Mutations in a nanobody against bacterial dihydrofolate reductase

The target, dihydrofolate reductase: MKNLSIIAAVAKGGAIGKNGGLLCHISADLQRFKALTTGHTIVMGRRTFDSLPKGALPNRRNIVITRNPQFSAPGVEVALSVEDAFRMAESDGEVFVIGGEQIYRATLPFASRLYLTEIDATFFGADAFFPDVNWKEWRETLREHHQSDDRNPHPYSFVNYER

The starting nanobody (both chains are numbered sequentially, without an antibody numbering scheme): QVQLVESGGGLVQPGGSLRLSCAASGFTIGDYWSSWVRQAPGEGFEWVSSILASGATADGDSAKGRFTTSRDDAKNTLYLQMSNLQPEDTGVYYCATLTDDEDGDPEISWGQGTQVTVSS

Predicted complex (target, then binder):
């Protein structure tokens, strides 16, 4: 996989979700996610797809990884494994992995970019976490800290890494 | 048209309880992620709790052990049951829901807020 990026919103302690859904959304993160991924391919696990209230995101190629060969949804291409998803997207430009935990863990070894939103909030009861990263391999290329405001209830940072 | 209207705030003594409501119209609240957020006087906003479409909940530091978030799909309404309220819980409480922007991408919609005052 030659141009693989991971995009994630991560709270304190690496928390990303509970029961297959994202626990924390902030407007600035949603706007950044839209700006980065529109016109590109996104790859996600089935539980992350189920957390999308209207299914497939518009103006993007949506690939959902599931072991269930009977799964089907409008606007979705189904991959039966991470390897299958990579084969399907091999001719695409930048490909964004958007979650969840198991998909992040399986794809991190192949990623050359991380687009993180670090949210200064604690979520008790989280059961999904961003994988441990060997930060010695990664170069931080951007860190923009933001205070909370009327649209974004917690301080947050946009942080980019490359290798 | 998406609307969220909070209610149930008021004046309560320390140790007291309140139940806040967030009535949704123009969409089915049970299909979306929703959250309670508060702003104390002169402070920034603080996440209180969230509820997923599945019904699973998560609590912030301020809510741990004292507040319960729930949803009544038949009434299209979120609730925040608050107990053992203390003066530091004083503030305006908002509900927020993950909805769609004009392009069909996720965005957050906010209510107008309801005032909670904890004072002896």
């Amino acid at each position: 996989m030659k141009n693989l990026s991971i995009i994630a919103a991560v709270a304190k302690g690496g928390a990303i979700g509970k029961n297959g859904g994202l626990l924390c959304h902030i407007s600035a993160d949603l706007q950044r996610f839209k700006a980065l991924t529109t016109g590109h391919t996104i790859v996600m696990g089935r539980r992350t797809f189920d957390s999308l209230p209207k299914g497939a995101l518009p103006n993007r190629r949506n690939i959902v990884i599931t072991r269930n060969p009977q799964f089907s949804a409008p606007g979705v291409e189904v991959a039966l494994s991470v390897e299958d998803a990579f084969r399907m997207a091999e001719s695409d430009g930048e490909v964004f992995v958007i979650g969840g935990e198991q998909i992040y863990r399986a794809t991190l070894p192949f990623a050359s970019r991380l687009y993180l939103t670090e949210i200064d909030a604690t979520f008790f009861g989280a059961d999904a976490f961003f994988p441990d990263v060997n930060w010695k391999e990664w170069r931080e290329t951007l860190r923009e800290h933001h205070q909370s405001d009327d649209r974004n209830p917690h301080p947050y940072s946009f942080v980019n890494y490359e290798r | 048209q998406v609307q969220l209207v909070e209610s149930g705030g008021g004046l309560v003594q320390p140790g007291g309880s309140l139940r806040l409501s967030c009535a949704a119209s123009g969409f089915t609240i049970g299909d979306y992620w929703s959250s309670w957020v508060r702003q104390a006087p002169g402070e920034g906003f603080e996440w209180v709790s969230s509820i997923l479409a599945s019904g699973a909940t998560a609590d912030g530091d301020s809510a741990k052990g004292r507040f319960t978030t729930s949803r009544d799909d038949a009434k299209n309404t979120l609730y925040l049951q608050m107990s053992n309220l203390q003066p530091e819980d004083t503030g305006v409480y908002y509900c927020a829901t993950l909805t769609d922007d004009e392009d069909g991408d996720p965005e957050i919609s906010w209510g107008q807020g309801t005032q909670v005052t904890v004072s002896s």

All structures and changes in binding described here were predicted by computer, not measured.

1. The W33F mutation in CDR1 was predicted to leave the complex about as stable as the starting design did. Trp33 had rested against the target's Leu23, Cys24 and His25, hydrogen bonding to the Leu23 backbone. Phenylalanine cannot donate that bond, and in a shifted pose it lay against Gly20, Gly21 and Leu22. New contacts elsewhere may have compensated, and the starting design remained the current lead.

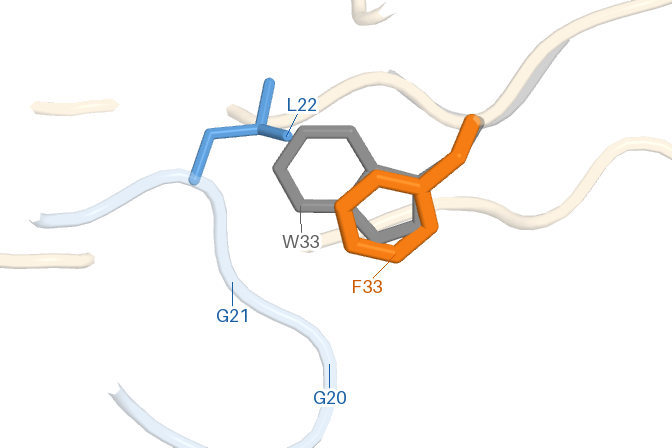
W33F near target Gly20, Gly21 and Leu22, with the old binder overlaid on the new pose, the old side chain gray, the new one orange and target residues blue. These views use one predicted model apiece and draw its polar contacts as dashes; the discussion ignores those that don't recur across predictions.

2. In CDR3, D101Q was predicted to destabilize the complex. Asp101 had formed a salt bridge with the target's Lys34, which the neutral glutamine only grazed. The lost charge pairing probably outweighed a new contact between binder Pro106 and target Pro53, and the mutation was dropped.

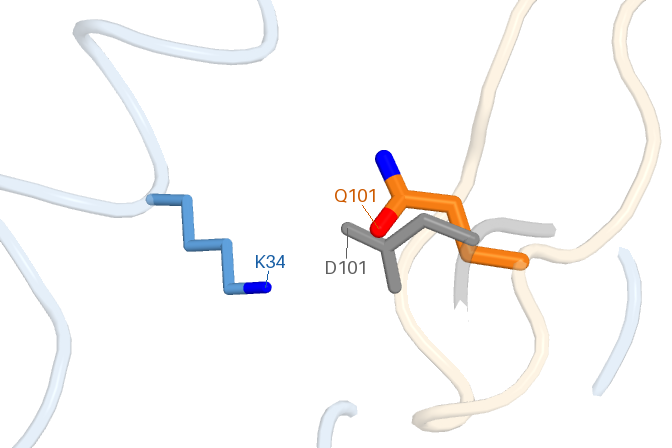
D101Q beside target Lys34.

3. A large destabilization was predicted for D105W, also in CDR3. Asp105 had made salt bridges with the target's Lys34 and Arg60. The tryptophan design could not be placed reliably on the target, so its contacts offered no explanation. Lost charge, added bulk or both could have been responsible, and it was discarded.

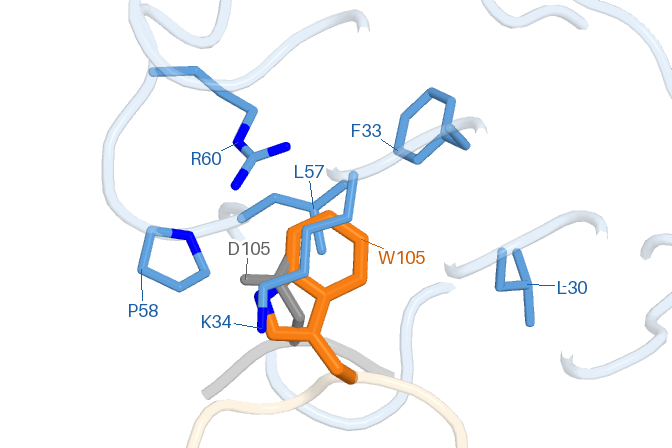
D105W among target Leu30, Phe33, Lys34, Leu57, Pro58 and Arg60.

4. D101T was predicted to destabilize the complex severely and was rejected. Threonine, like glutamine, lacks the charge that had paired Asp101 with the target's Lys34. No trustworthy arrangement of the two proteins emerged, leaving it unclear why threonine fared so much worse than glutamine.

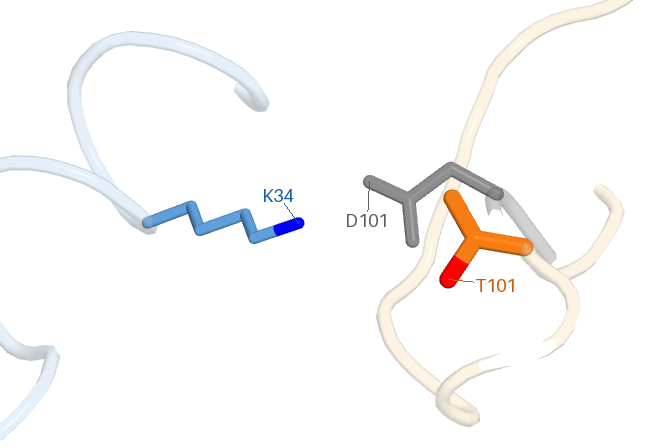
D101T with target Lys34.

5. The CDR3 mutation D100Q was predicted to stabilize the complex. Asp100 had lain against the target's Lys54 and formed a salt bridge with it. Glutamine kept the contact without the bridge, while binder Pro106 gained a contact with target Pro53. Exposed salt bridges can be worth little, and shedding a charge may have helped this very acidic loop settle. This design became the current lead.

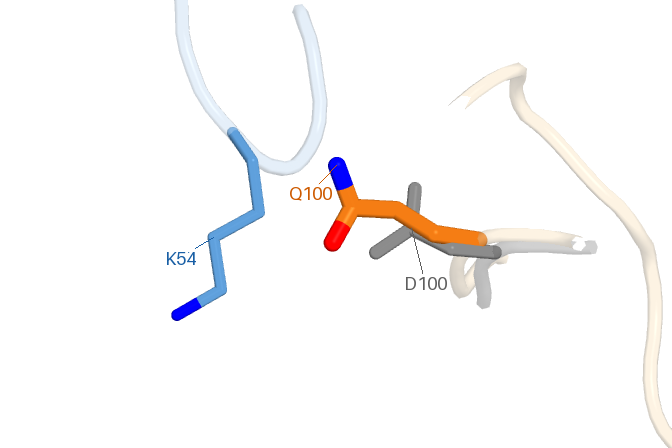
D100Q next to target Lys54.

6. No appreciable change in stability was predicted for W33M. In the current lead, Trp33 only brushed the target's Leu22 and His25, a looser fit than at the start. The flexible, hydrophobic methionine made firmer contact with Leu22, but apparently this added little, and tryptophan stayed.

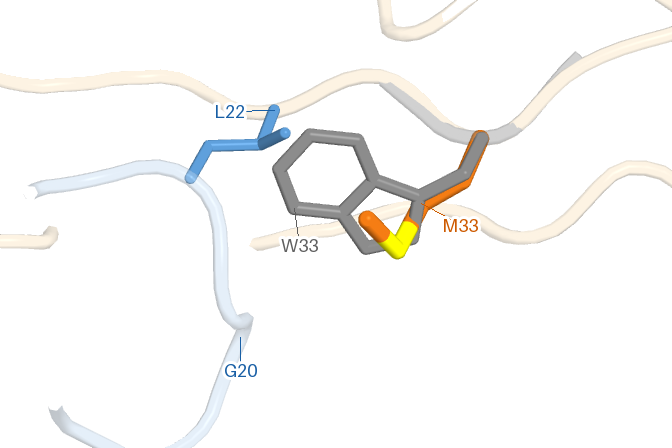
W33M near target Gly20 and Leu22, with the old binder overlaid on the new pose.

7. Shortening a CDR3 side chain with L98V was predicted to destabilize the complex. Leu98 had contacted the target's Pro53, and valine reached both Pro53 and Leu22. The binder's Glu46 and Trp47 also gained contacts, with target Phe124 and Leu23 respectively, so the contacts did not account for the decline. Valine branches close to the backbone and may have suited the loop less well. Leucine was retained.

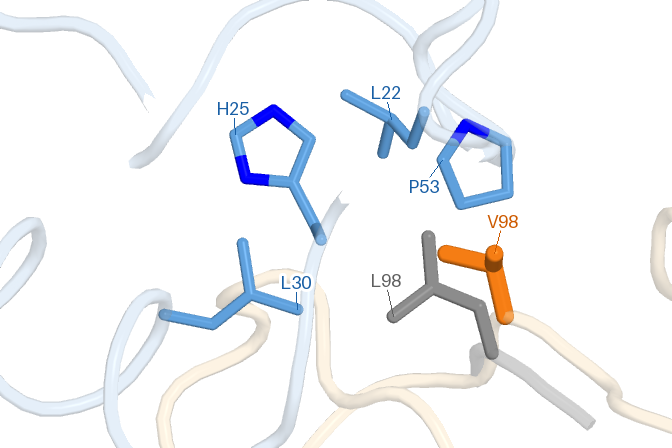
L98V among target Leu22, His25, Leu30 and Pro53.

8. The predicted stability was essentially unchanged by T57N in CDR2. Thr57 had no consistent contact with the target in the current lead, and asparagine only skimmed target Lys18. Exchanging small polar residues at the margin of the interface seemed to matter little, and the mutation was not kept.

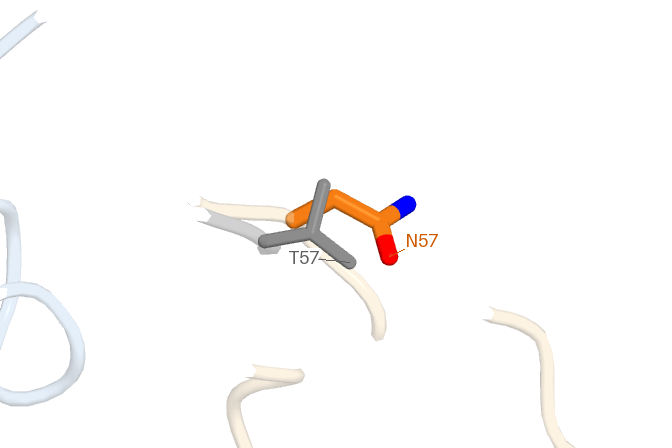
T57N, with no target residue close enough to be drawn.

9. W33R was predicted to stabilize the complex. Where tryptophan had lightly touched the target's Leu22 and His25, arginine lightly touched Gly20, Leu22, Asp50 and Ser51. Its positive charge may have complemented Asp50, which neither phenylalanine nor methionine could do, although no salt bridge appeared. The benefit may also have been indirect: binder Phe45 and Glu46 gained contacts with target Ala121 and Phe124 respectively, and binder Trp110 hydrogen bonded to the His25 backbone. This design, carrying Arg33 and Gln100, became the current lead.

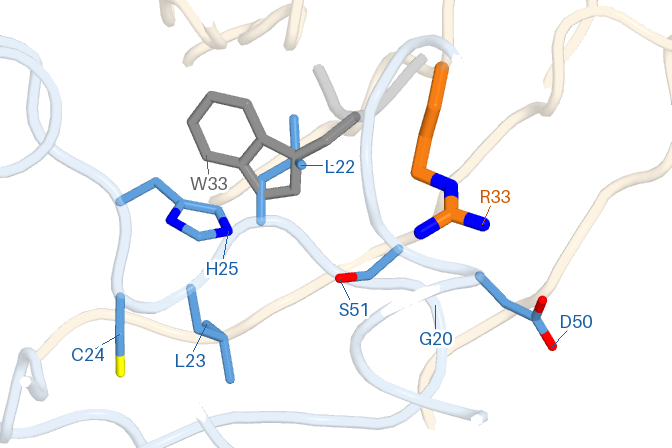
W33R with target Gly20, Leu22, Leu23, Cys24, His25, Asp50 and Ser51.

10. With D101S, the complex was predicted to be destabilized. The salt bridge to the target's Lys34 disappeared, and serine found no lasting partner. Among other gains and losses, binder Asp103 no longer lay against Lys34, and Gln100 lost contact with target Pro53. Glutamine, threonine and serine differ in size and shape, so their shared decline pointed to a need for negative charge. Asp101 stayed.

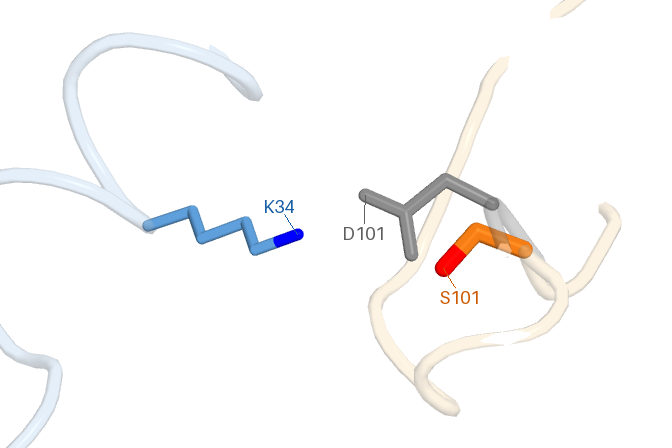
D101S with target Lys34.

11. Y32F in CDR1 was predicted neither to stabilize nor to destabilize the complex. Both rings lay against the target's Lys54, whose long hydrocarbon stem can pair with an aromatic face. The tyrosine hydroxyl therefore seemed dispensable, but removing it brought no advantage and the current lead was unchanged.

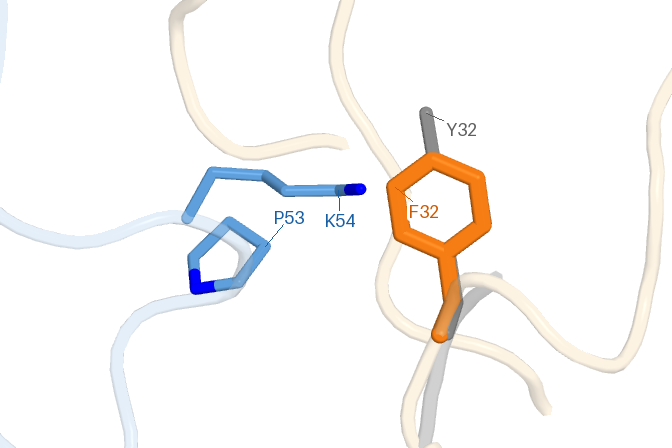
Y32F beside target Pro53 and Lys54.

12. Predicted stability held roughly steady with I108V in CDR3. Ile108 had nestled against the target's Leu22, His25, Ile26, Ser27 and Leu30. Valine, shorter by a carbon, kept all but the Leu22 contact, suggesting that either branched hydrophobic residue could cover this patch. Isoleucine remained in place.

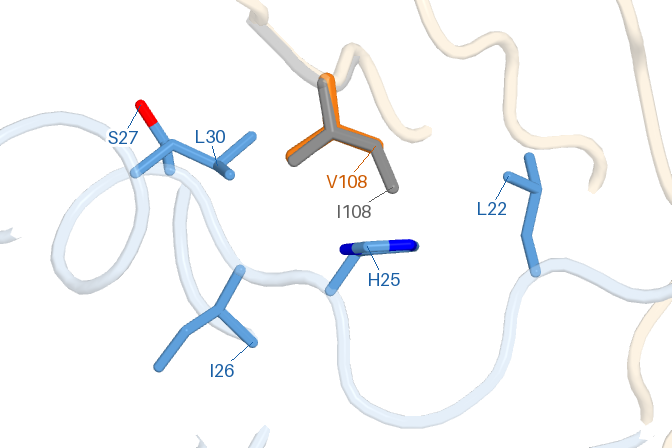
I108V against target Leu22, His25, Ile26, Ser27 and Leu30.

13. The CDR1 mutation D31S was predicted to make little difference to stability. Asp31 had only a glancing contact with the target's Lys54, whereas the serine residue hydrogen bonded to it through the binder's backbone. Binder Ile108 meanwhile lost its contact with target Leu22. These small changes may have cancelled, and serine was not adopted.

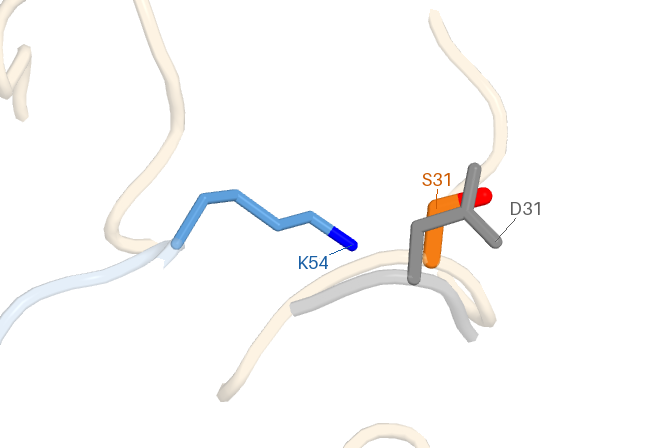
D31S near target Lys54.

14. Q100Y was predicted to destabilize the complex. Tyrosine preserved glutamine's contacts with the target's Pro53 and Lys54 and added a hydrogen bond to the Lys54 backbone. However, binder Tyr32 lost its own contact with Lys54, perhaps displaced by the larger ring. A new hydrogen bond can evidently come at a neighbor's expense, and Gln100 was kept.

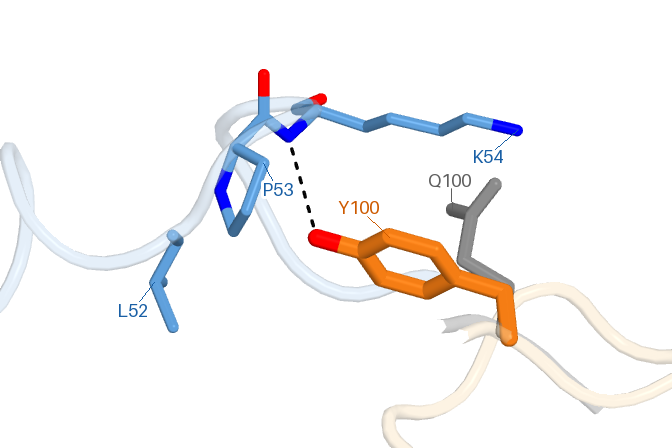
Q100Y beside target Leu52, Pro53 and Lys54.

15. For D105S, the prediction was a complex of much the same stability. Asp105 had lain against the target's Lys34 and formed a salt bridge with Arg60. Serine kept the Lys34 contact and hydrogen bonded to Arg60 instead, while binder Asp101 made added contact with Lys34. Charge thus seemed optional here, implying that tryptophan's difficulty had come from its bulk or poor fit between polar partners. The current lead stood.

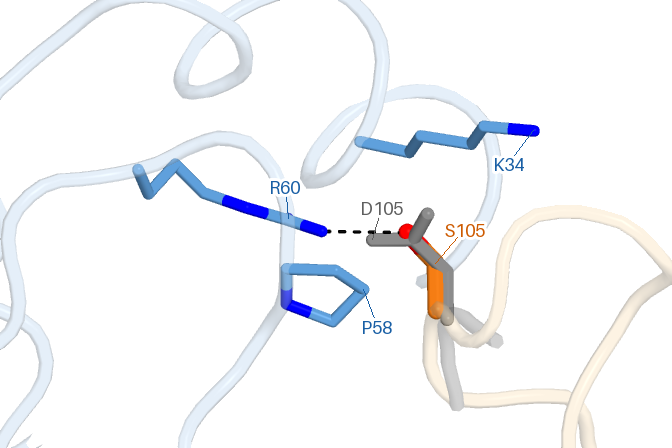
D105S with target Lys34, Pro58 and Arg60.

The best design overall was design 9, which combined D100Q and W33R. It was predicted to form a far more stable complex than the starting nanobody, although confidence in its modelled interface was only moderate.

Its sequence: QVQLVESGGGLVQPGGSLRLSCAASGFTIGDYRSSWVRQAPGEGFEWVSSILASGATADGDSAKGRFTTSRDDAKNTLYLQMSNLQPEDTGVYYCATLTQDEDGDPEISWGQGTQVTVSS

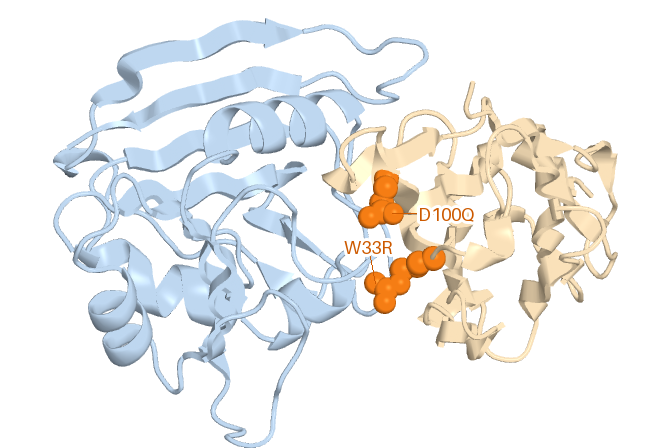
The whole final complex, with the target pale blue, the binder pale orange and the side chains that differ from the start as orange spheres.

In the final model, CDR3 carried much of the interface. Its Asp101, Asp103 and Asp105 faced the target's Lys34 and Arg60, while Leu98, Pro106 and Ile108 covered a largely hydrophobic surface including target Leu22, Ile26, Leu30, Pro53 and Leu57. Framework residues Phe45, Glu46, Trp47 and Trp110 also took part, with Phe45 bonding backbone to backbone with target Thr122 and Phe124, but none was mutated to test its importance.

Against this target, the predictions favored aspartate at binder position 101, opposite Lys34, and a small polar side chain, aspartate or serine, at 105. They preferred glutamine at 100, beside target Pro53 and Lys54, arginine at 33, near target Asp50, and leucine at 98. Either isoleucine or valine served at 108, as did tyrosine or phenylalanine at 32, and the mutations tried at 31 and 57 made little difference. The changes to avoid, according to the predictions, were neutral residues at 101, valine at 98 and bulky aromatic rings at 100 or 105.